The target is a hemerythrin-like domain-containing protein from Cuniculiplasma: MDVVEVLMTEHTAIRNISGNLMIDSDSSDFQLFVEYLKKCHIEIEEKVFVPVMKQVYNGENADLIKNIDRIMADHKLLETLATNIIKWKNEENSEILKNRVPMFFRLLQDHNNSEEDSLFTYWKNIESDVKKNTVTEVGNIIESFGLNAYSRVTGISRDFFSYVFR

The starting design is a 79-residue minibinder: MSEPVREAARRAIRALESGDEAAAREAIADLLRELAVHPEHFPPGGRLTAEDIFNFLLDLRDELDPSPEAIRFLERFAQ

This is the structural model for those sequences.
């Protein structure tokens, strides 16, 4: 399994979680999801996926490089909105949350769709020798986040992780 | 005002006025991205805070309302 297959598996999990978190108003579940996004999912994208894409395509496809930077800027936007939502949940401001929580998950879905439609398709064209260490790097990021927390947030089995990243 | 902010604001105005919803959504998203990454490029104007600007742009991206108020707001960043 390679990095994009892991990211696609995580995107599927994120879509399922998004439905549940829009219903659930528990601030702690949302906070754990945001920590997962920031410290694990986004970290894989920015520290593993993007450097390889830039190594291969810099100087070869300027539009792709510009698009990578634009899509990765979504991470700051999503983080800012998530931080504000956590603040409003703590203030019990139900009026603004009614609008902003669905908006956050729509923005997250649009972001993930953009990666799938316009970035991930270029990964399959990269020679496997160039990508050979990337699965180990992904495994290290997930282990640093914590396997129990990862499985709790994503629903992805610890047995799956042991199989893929051994 | 930075050039990426001016360009995105101009694109947002043109797209809203022409009814091109996909282009408008993308241009407004570019403004939101710039604000999130480089908030220093979006100085407060009058009573507007950075949070006010962020919330206005979020609503505008969702609603895509080409009202004169929305256009005047975007024109602040297109100069």
């Amino acid at each position: 399994m390679d990095v994009v297959e892991v990211l696609m598996t995580e995107h599927t999990a994120i879509r399922n979680i998004s439905g549940n978190l829009m219903i659930d108003s528990d601030s702690s579940d949302f906070q754990l999801f945001v920590e997962y996004l920031k410290k694990c999912h986004i970290e894989i994208e920015e520290k593993v996926f993007v450097p390889v894409m830039k190594q291969v395509y810099n100087g070869e496809n300027a539009d792709l490089i510009k698009n990578i930077d634009r899509i990765m800027a979504d991470h700051k936007l999503l983080e800012t909105l998530a931080t504000n939502i956590i603040k409003w949940k703590n203030e019990e401001n139900s009026e603004i949350l009614k609008n902003r929580v669905p908006m956050f998950f729509r923005l997250l879905q649009d972001h993930n769709n953009s990666e799938e439609d316009s970035l991930f398709t270029y990964w399959k064209n990269i020679e496997s020798d160039v990508k050979k260490n990337t699965v180990t790097e992904v495994g290290n990021i997930i282990e640093s986040f914590g396997l129990n927390a990862y499985s709790r947030v994503t629903g992805i089995s610890r047995d799956f992780f042991s199989y893929v990243f051994r | 005002m930075s050039e990426p902010v001016r360009e995105a604001a101009r694109r947002a105005i043109r797209a809203l006025e022409s009814g091109d919803e996909a282009a408008a959504r993308e241009a407004i998203a570019d403004l939101l991205r710039e604000l999130a990454v480089h908030p220093e490029h979006f100085p407060p104007g009058g009573r507007l805070t950075a949070e006010d600007i962020f919330n206005f742009l979020l609503d505008l991206r969702d609603e895509l309302d080409p009202s004169p108020e929305a256009i005047r707001f975007l024109e602040r960043f297109a100069q």

The site is a helical surface where the target's nonpolar Leu77, Leu81, Met103 and Leu107 lie among charged residues, including Arg70, Asp74, Lys87, Arg100 and Arg106. The binder meets it with its second and third helices. All structures here are computed, and every statement about binding is a prediction drawn from the modeled interface, not a measurement.

## Variant 1: L58Y

As a result of L58Y, predicted affinity falls sharply. Leu58, on the binder's third helix, rests against the target's Arg100 and Met103. With tyrosine there, the model finds no reliable bound arrangement. The larger, rigid ring may not fit the space that leucine fills.

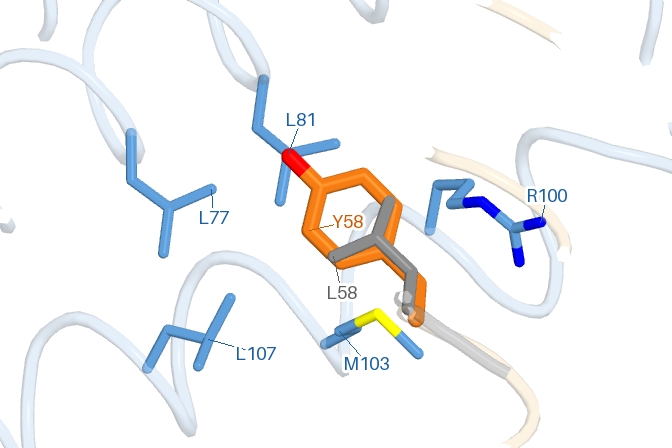
L58Y is shown near the target's Leu77, Leu81, Arg100, Met103 and Leu107, with the old side chain gray, the new one orange and target residues blue. These views use one predicted model apiece and draw its polar contacts as dashes; a bond that most other predictions lack is treated as absent in the text.

## Variant 2: F54H

F54H yields a binder predicted to grip the target less firmly than the starting design. Phe54, on the third helix, covers the target's Leu77, Thr80 and Leu81. Histidine only grazes these and Asn84, and the salt bridge from the binder's Glu26 to the target's Arg70 also disappears. A smaller, more polar ring probably makes a poorer cover for the leucines.

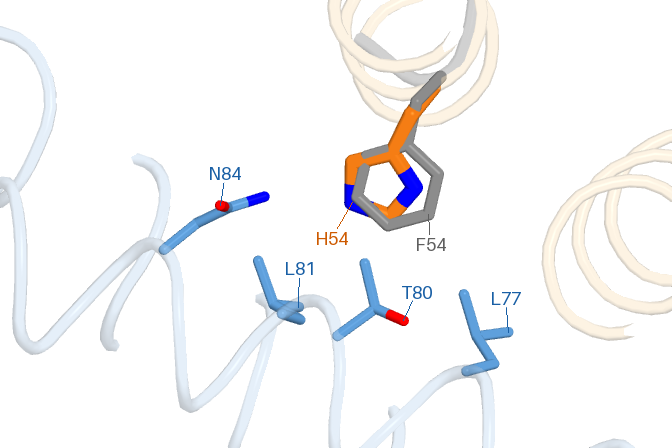
F54H is shown with the target's Leu77, Thr80, Leu81 and Asn84.

## Variant 3: D62E

If the binder takes on D62E, its engagement with the target is expected to improve. At this third-helix position, both acids lie against the target's Met103 and form a salt bridge with Arg106. The contacts therefore do not explain the gain, though glutamate's extra methylene may let it reach the arginine more comfortably. D62E is carried forward.

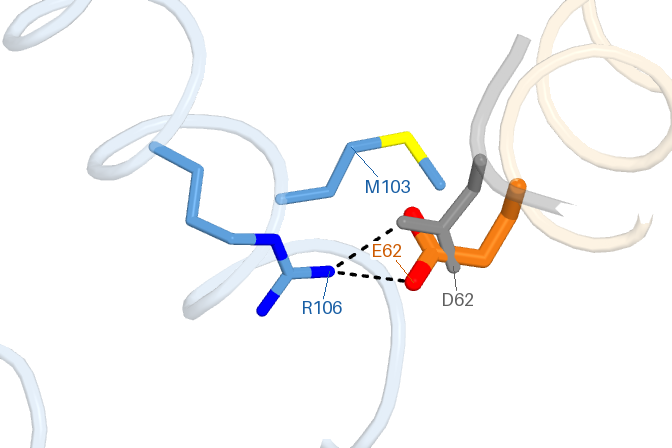
D62E is shown with the target's Met103 and Arg106.

## Variant 4: E17R+F56R

Bearing E17R+F56R, the binder is predicted to bind about as strongly as the best design so far. Position 17 is on the first helix and position 56 on the third. Neither makes lasting contact with the target before or after, which fits the neutral result. The pair is not kept.

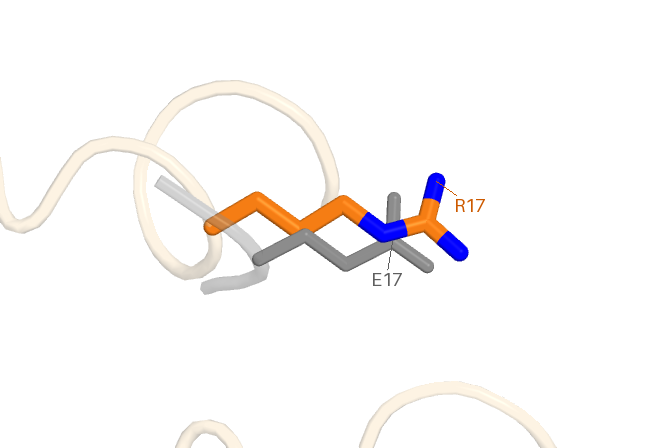
E17R is shown with no target residue close enough to be drawn.

## Variant 5: F56R+R61Y

With F56R+R61Y, computed binding comes out stronger than for the best design so far. Position 56 still has no steady partner. At position 61, also on the third helix, arginine's salt bridge to the target's Asp110 gives way to a tyrosine ring lying against Leu107. This nonpolar contact is a plausible source of the gain, but neither edit is tested alone. Both are carried forward.

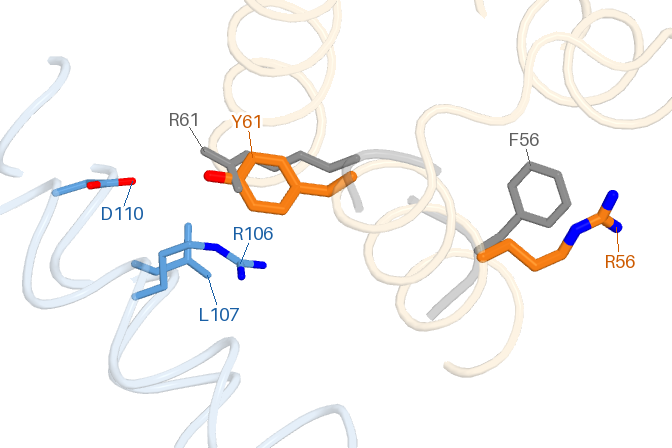
F56R+R61Y is shown with the target's Arg106, Leu107 and Asp110.

## Variant 6: N55Y

The N55Y variant shows greatly reduced binding in the model. The binder's Asn55 hydrogen-bonds to the target's Arg100, including through the backbone. Tyrosine gives up that bonding and leans against the target's Trp88. The aromatic contact seems a poor substitute for a small amide well placed beside the arginine.

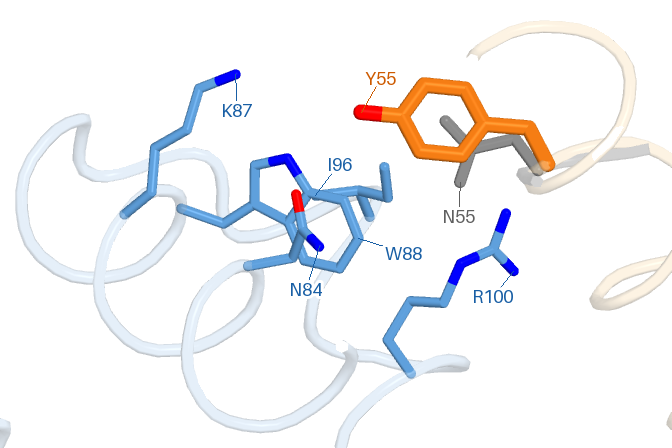
N55Y is shown with the target's Asn84, Lys87, Trp88, Ile96 and Arg100.

## Variant 7: R33D

As a result of R33D, predicted affinity drops steeply. Arg33, on the binder's second helix, stretches along the target's Arg70, Ala73 and Asp74 and forms a salt bridge with Asp74. Aspartate avoids the like charge of Arg70 but puts a negative charge beside Asp74, probably turning a useful attraction into repulsion. A new hydrogen bond from the binder's Tyr61 to the target's Asp110 does not compensate.

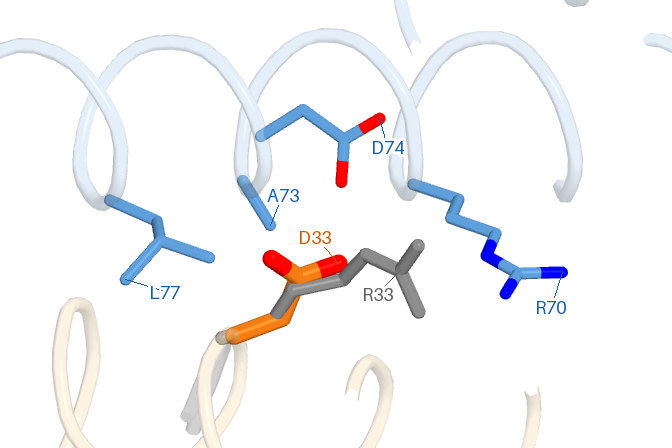
R33D is shown with the target's Arg70, Ala73, Asp74 and Leu77.

## Variant 8: A36L+E62S

A36L+E62S yields a binder predicted to hold the target far less firmly. Ala36, on the second helix, sits against the target's Lys76 and Leu77, whereas leucine keeps only Leu77. Ser62 hydrogen-bonds to the target's Asn99 but loses Met103 and the salt bridge to Arg106.

Elsewhere, the binder's Val37, Glu51 and Phe54 lose contact with Lys76, Lys87 and Leu81 respectively, while its Arg25 and Tyr61 come to rest against Arg106. This suggests that the whole binder shifts. Crowding at position 36, the lost charge at 62, or both could be responsible.

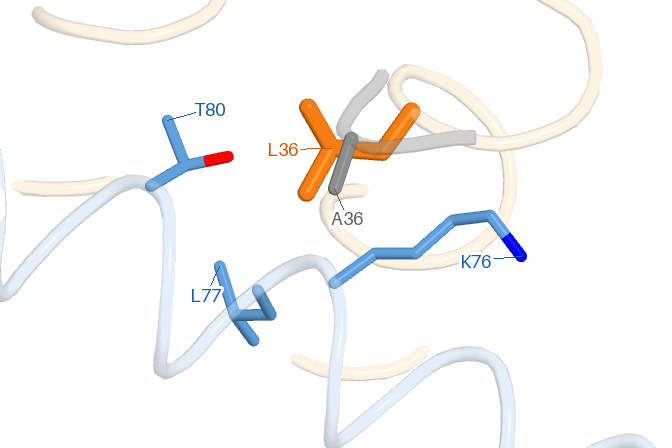
A36L is shown with the target's Lys76, Leu77 and Thr80.

## Variant 9: D59E

If the binder takes on D59E, its engagement with the target is expected to weaken. Either acid at this third-helix position forms a salt bridge with the target's Arg100, so the contacts leave the loss unexplained. Aspartate may already have the best reach. The same lengthening is favored at position 62, a reminder that conservative edits depend on local geometry.

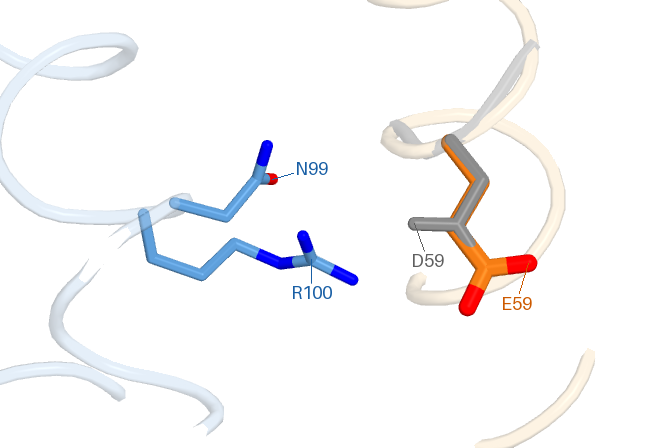
D59E is shown with the target's Asn99 and Arg100.

## Variant 10: R25Q+D59Y

Bearing R25Q+D59Y, the binder is predicted to bind much less strongly. On the second helix, Gln25 removes a positive charge near the target's Arg106 and makes no lasting contact. Tyr59 only brushes the target's Arg100, while the binder's Phe54 gains contact with Asn84. Losing the Asp59 salt bridge is the likelier cause, although the edits are not separated.

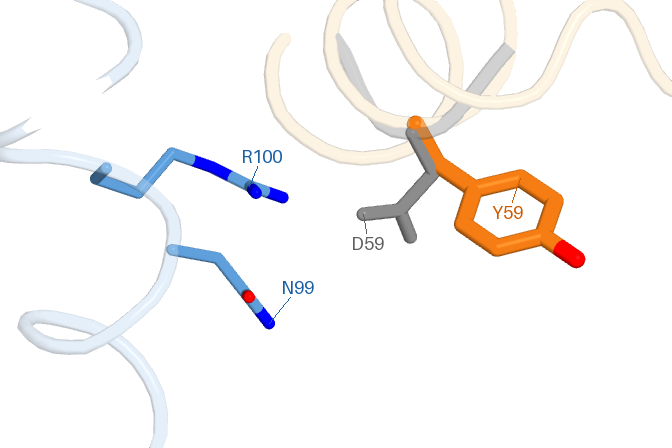
D59Y is shown with the target's Asn99 and Arg100.

## Variant 11: Y61H

With Y61H, computed binding comes out about equal to that of the best design so far. Tyrosine lies against the target's Leu107, while histidine makes only glancing contact. Close packing here thus appears dispensable, which cautions against attributing the gain in variant 5 to that contact alone. Tyr61 stays.

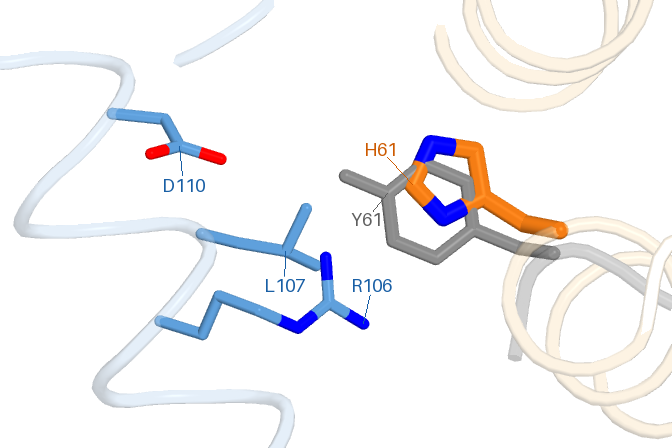
Y61H is shown with the target's Arg106, Leu107 and Asp110.

## Variant 12: L58N

The L58N variant shows a large loss of predicted binding. Asparagine keeps leucine's contacts with the target's Arg100 and Met103, and the binder's Tyr61 gains one with Arg106. The cost probably comes from burying a polar amide against methionine and the arginine's hydrocarbon stem. Together with L58Y, this suggests that position 58 needs both moderate size and nonpolar character.

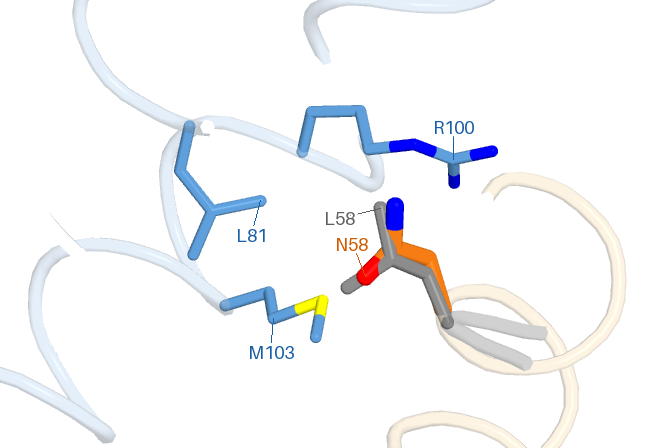
L58N is shown with the target's Leu81, Arg100 and Met103.

## Variant 13: F54H

As a result of F54H, now made in the best design so far, predicted affinity again decreases. Phe54 here covers the target's Thr80 and Leu81, while histidine only skims Leu77, Thr80 and Asn84. The same result in two backgrounds supports a preference for the larger, nonpolar ring.

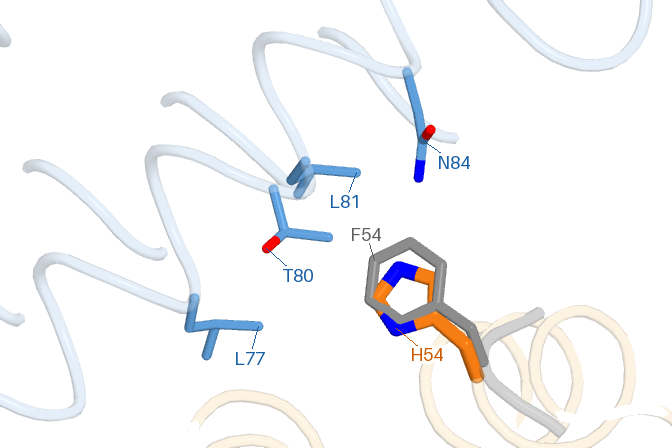
F54H is shown with the target's Leu77, Thr80, Leu81 and Asn84.

## Variant 14: L32Q

L32Q yields a binder whose modeled grip on the target is far weaker. Both side chains at this second-helix position touch the target's Leu77. Leucine, however, offers no hydrogen-bonding partner to glutamine's amide, so the contact probably becomes much less favorable. The edit might also disturb the binder's own packing.

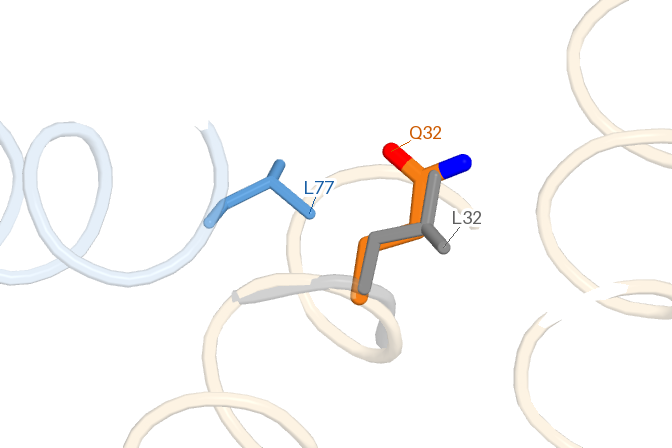
L32Q is shown with the target's Leu77.

## Variant 15: A29L

If the binder takes on A29L, its engagement with the target is expected to strengthen. Ala29, on the second helix, has no steady contact with the target. Leucine reaches just far enough to touch the target's Leu77 and Leu107, perhaps filling a gap between them with nonpolar surface. A29L is kept.

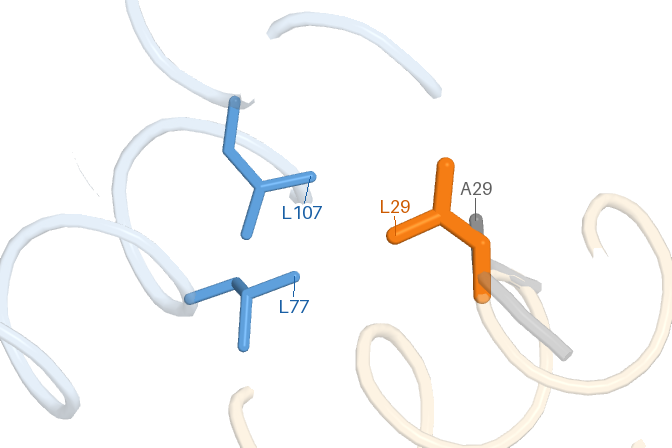
A29L is shown with the target's Leu77 and Leu107.

## The resulting design

The best design overall carries A29L+F56R+R61Y+D62E: MSEPVREAARRAIRALESGDEAAAREAILDLLRELAVHPEHFPPGGRLTAEDIFNRLLDLYEELDPSPEAIRFLERFAQ

It is predicted to bind far more strongly than the starting design, and its interface is modeled with confidence.

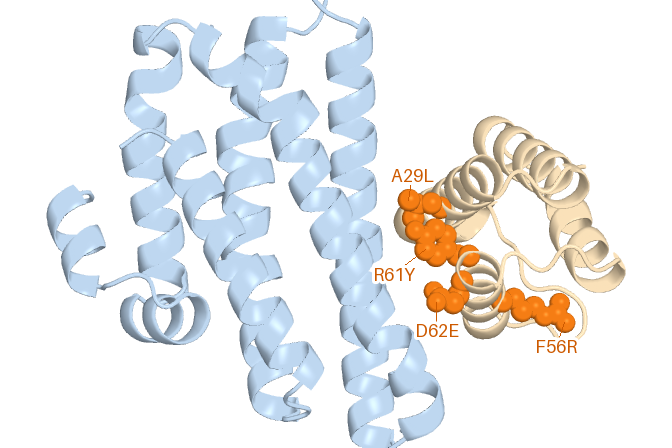
The final complex is shown with the target pale blue, the binder pale orange and the side chains that differ from the start as orange spheres.

## What this target wants

The predictions favor nonpolar side chains over the target's leucines and Met103: Leu32, Phe54 and Leu58 on the binder, supplemented by Leu29. Around these, they favor matched polar partners: the binder's Arg33 for the target's Asp74, Asn55 and Asp59 for Arg100, and Glu62 for Arg106. Length matters as well as charge, with the shorter acid preferred at 59 and the longer at 62.

Position 61 accepts tyrosine or histidine, and positions 17 and 56 appear tolerant. The binder's Val37 and Glu51 contact the target but are untested, and the case for a small residue at 36 rests on one paired edit. The predictions argue against polar replacements at 32, 54 and 58, tyrosine at 55 or 58, a negative charge at 33, and probably any loss of the acids facing Arg100 and Arg106.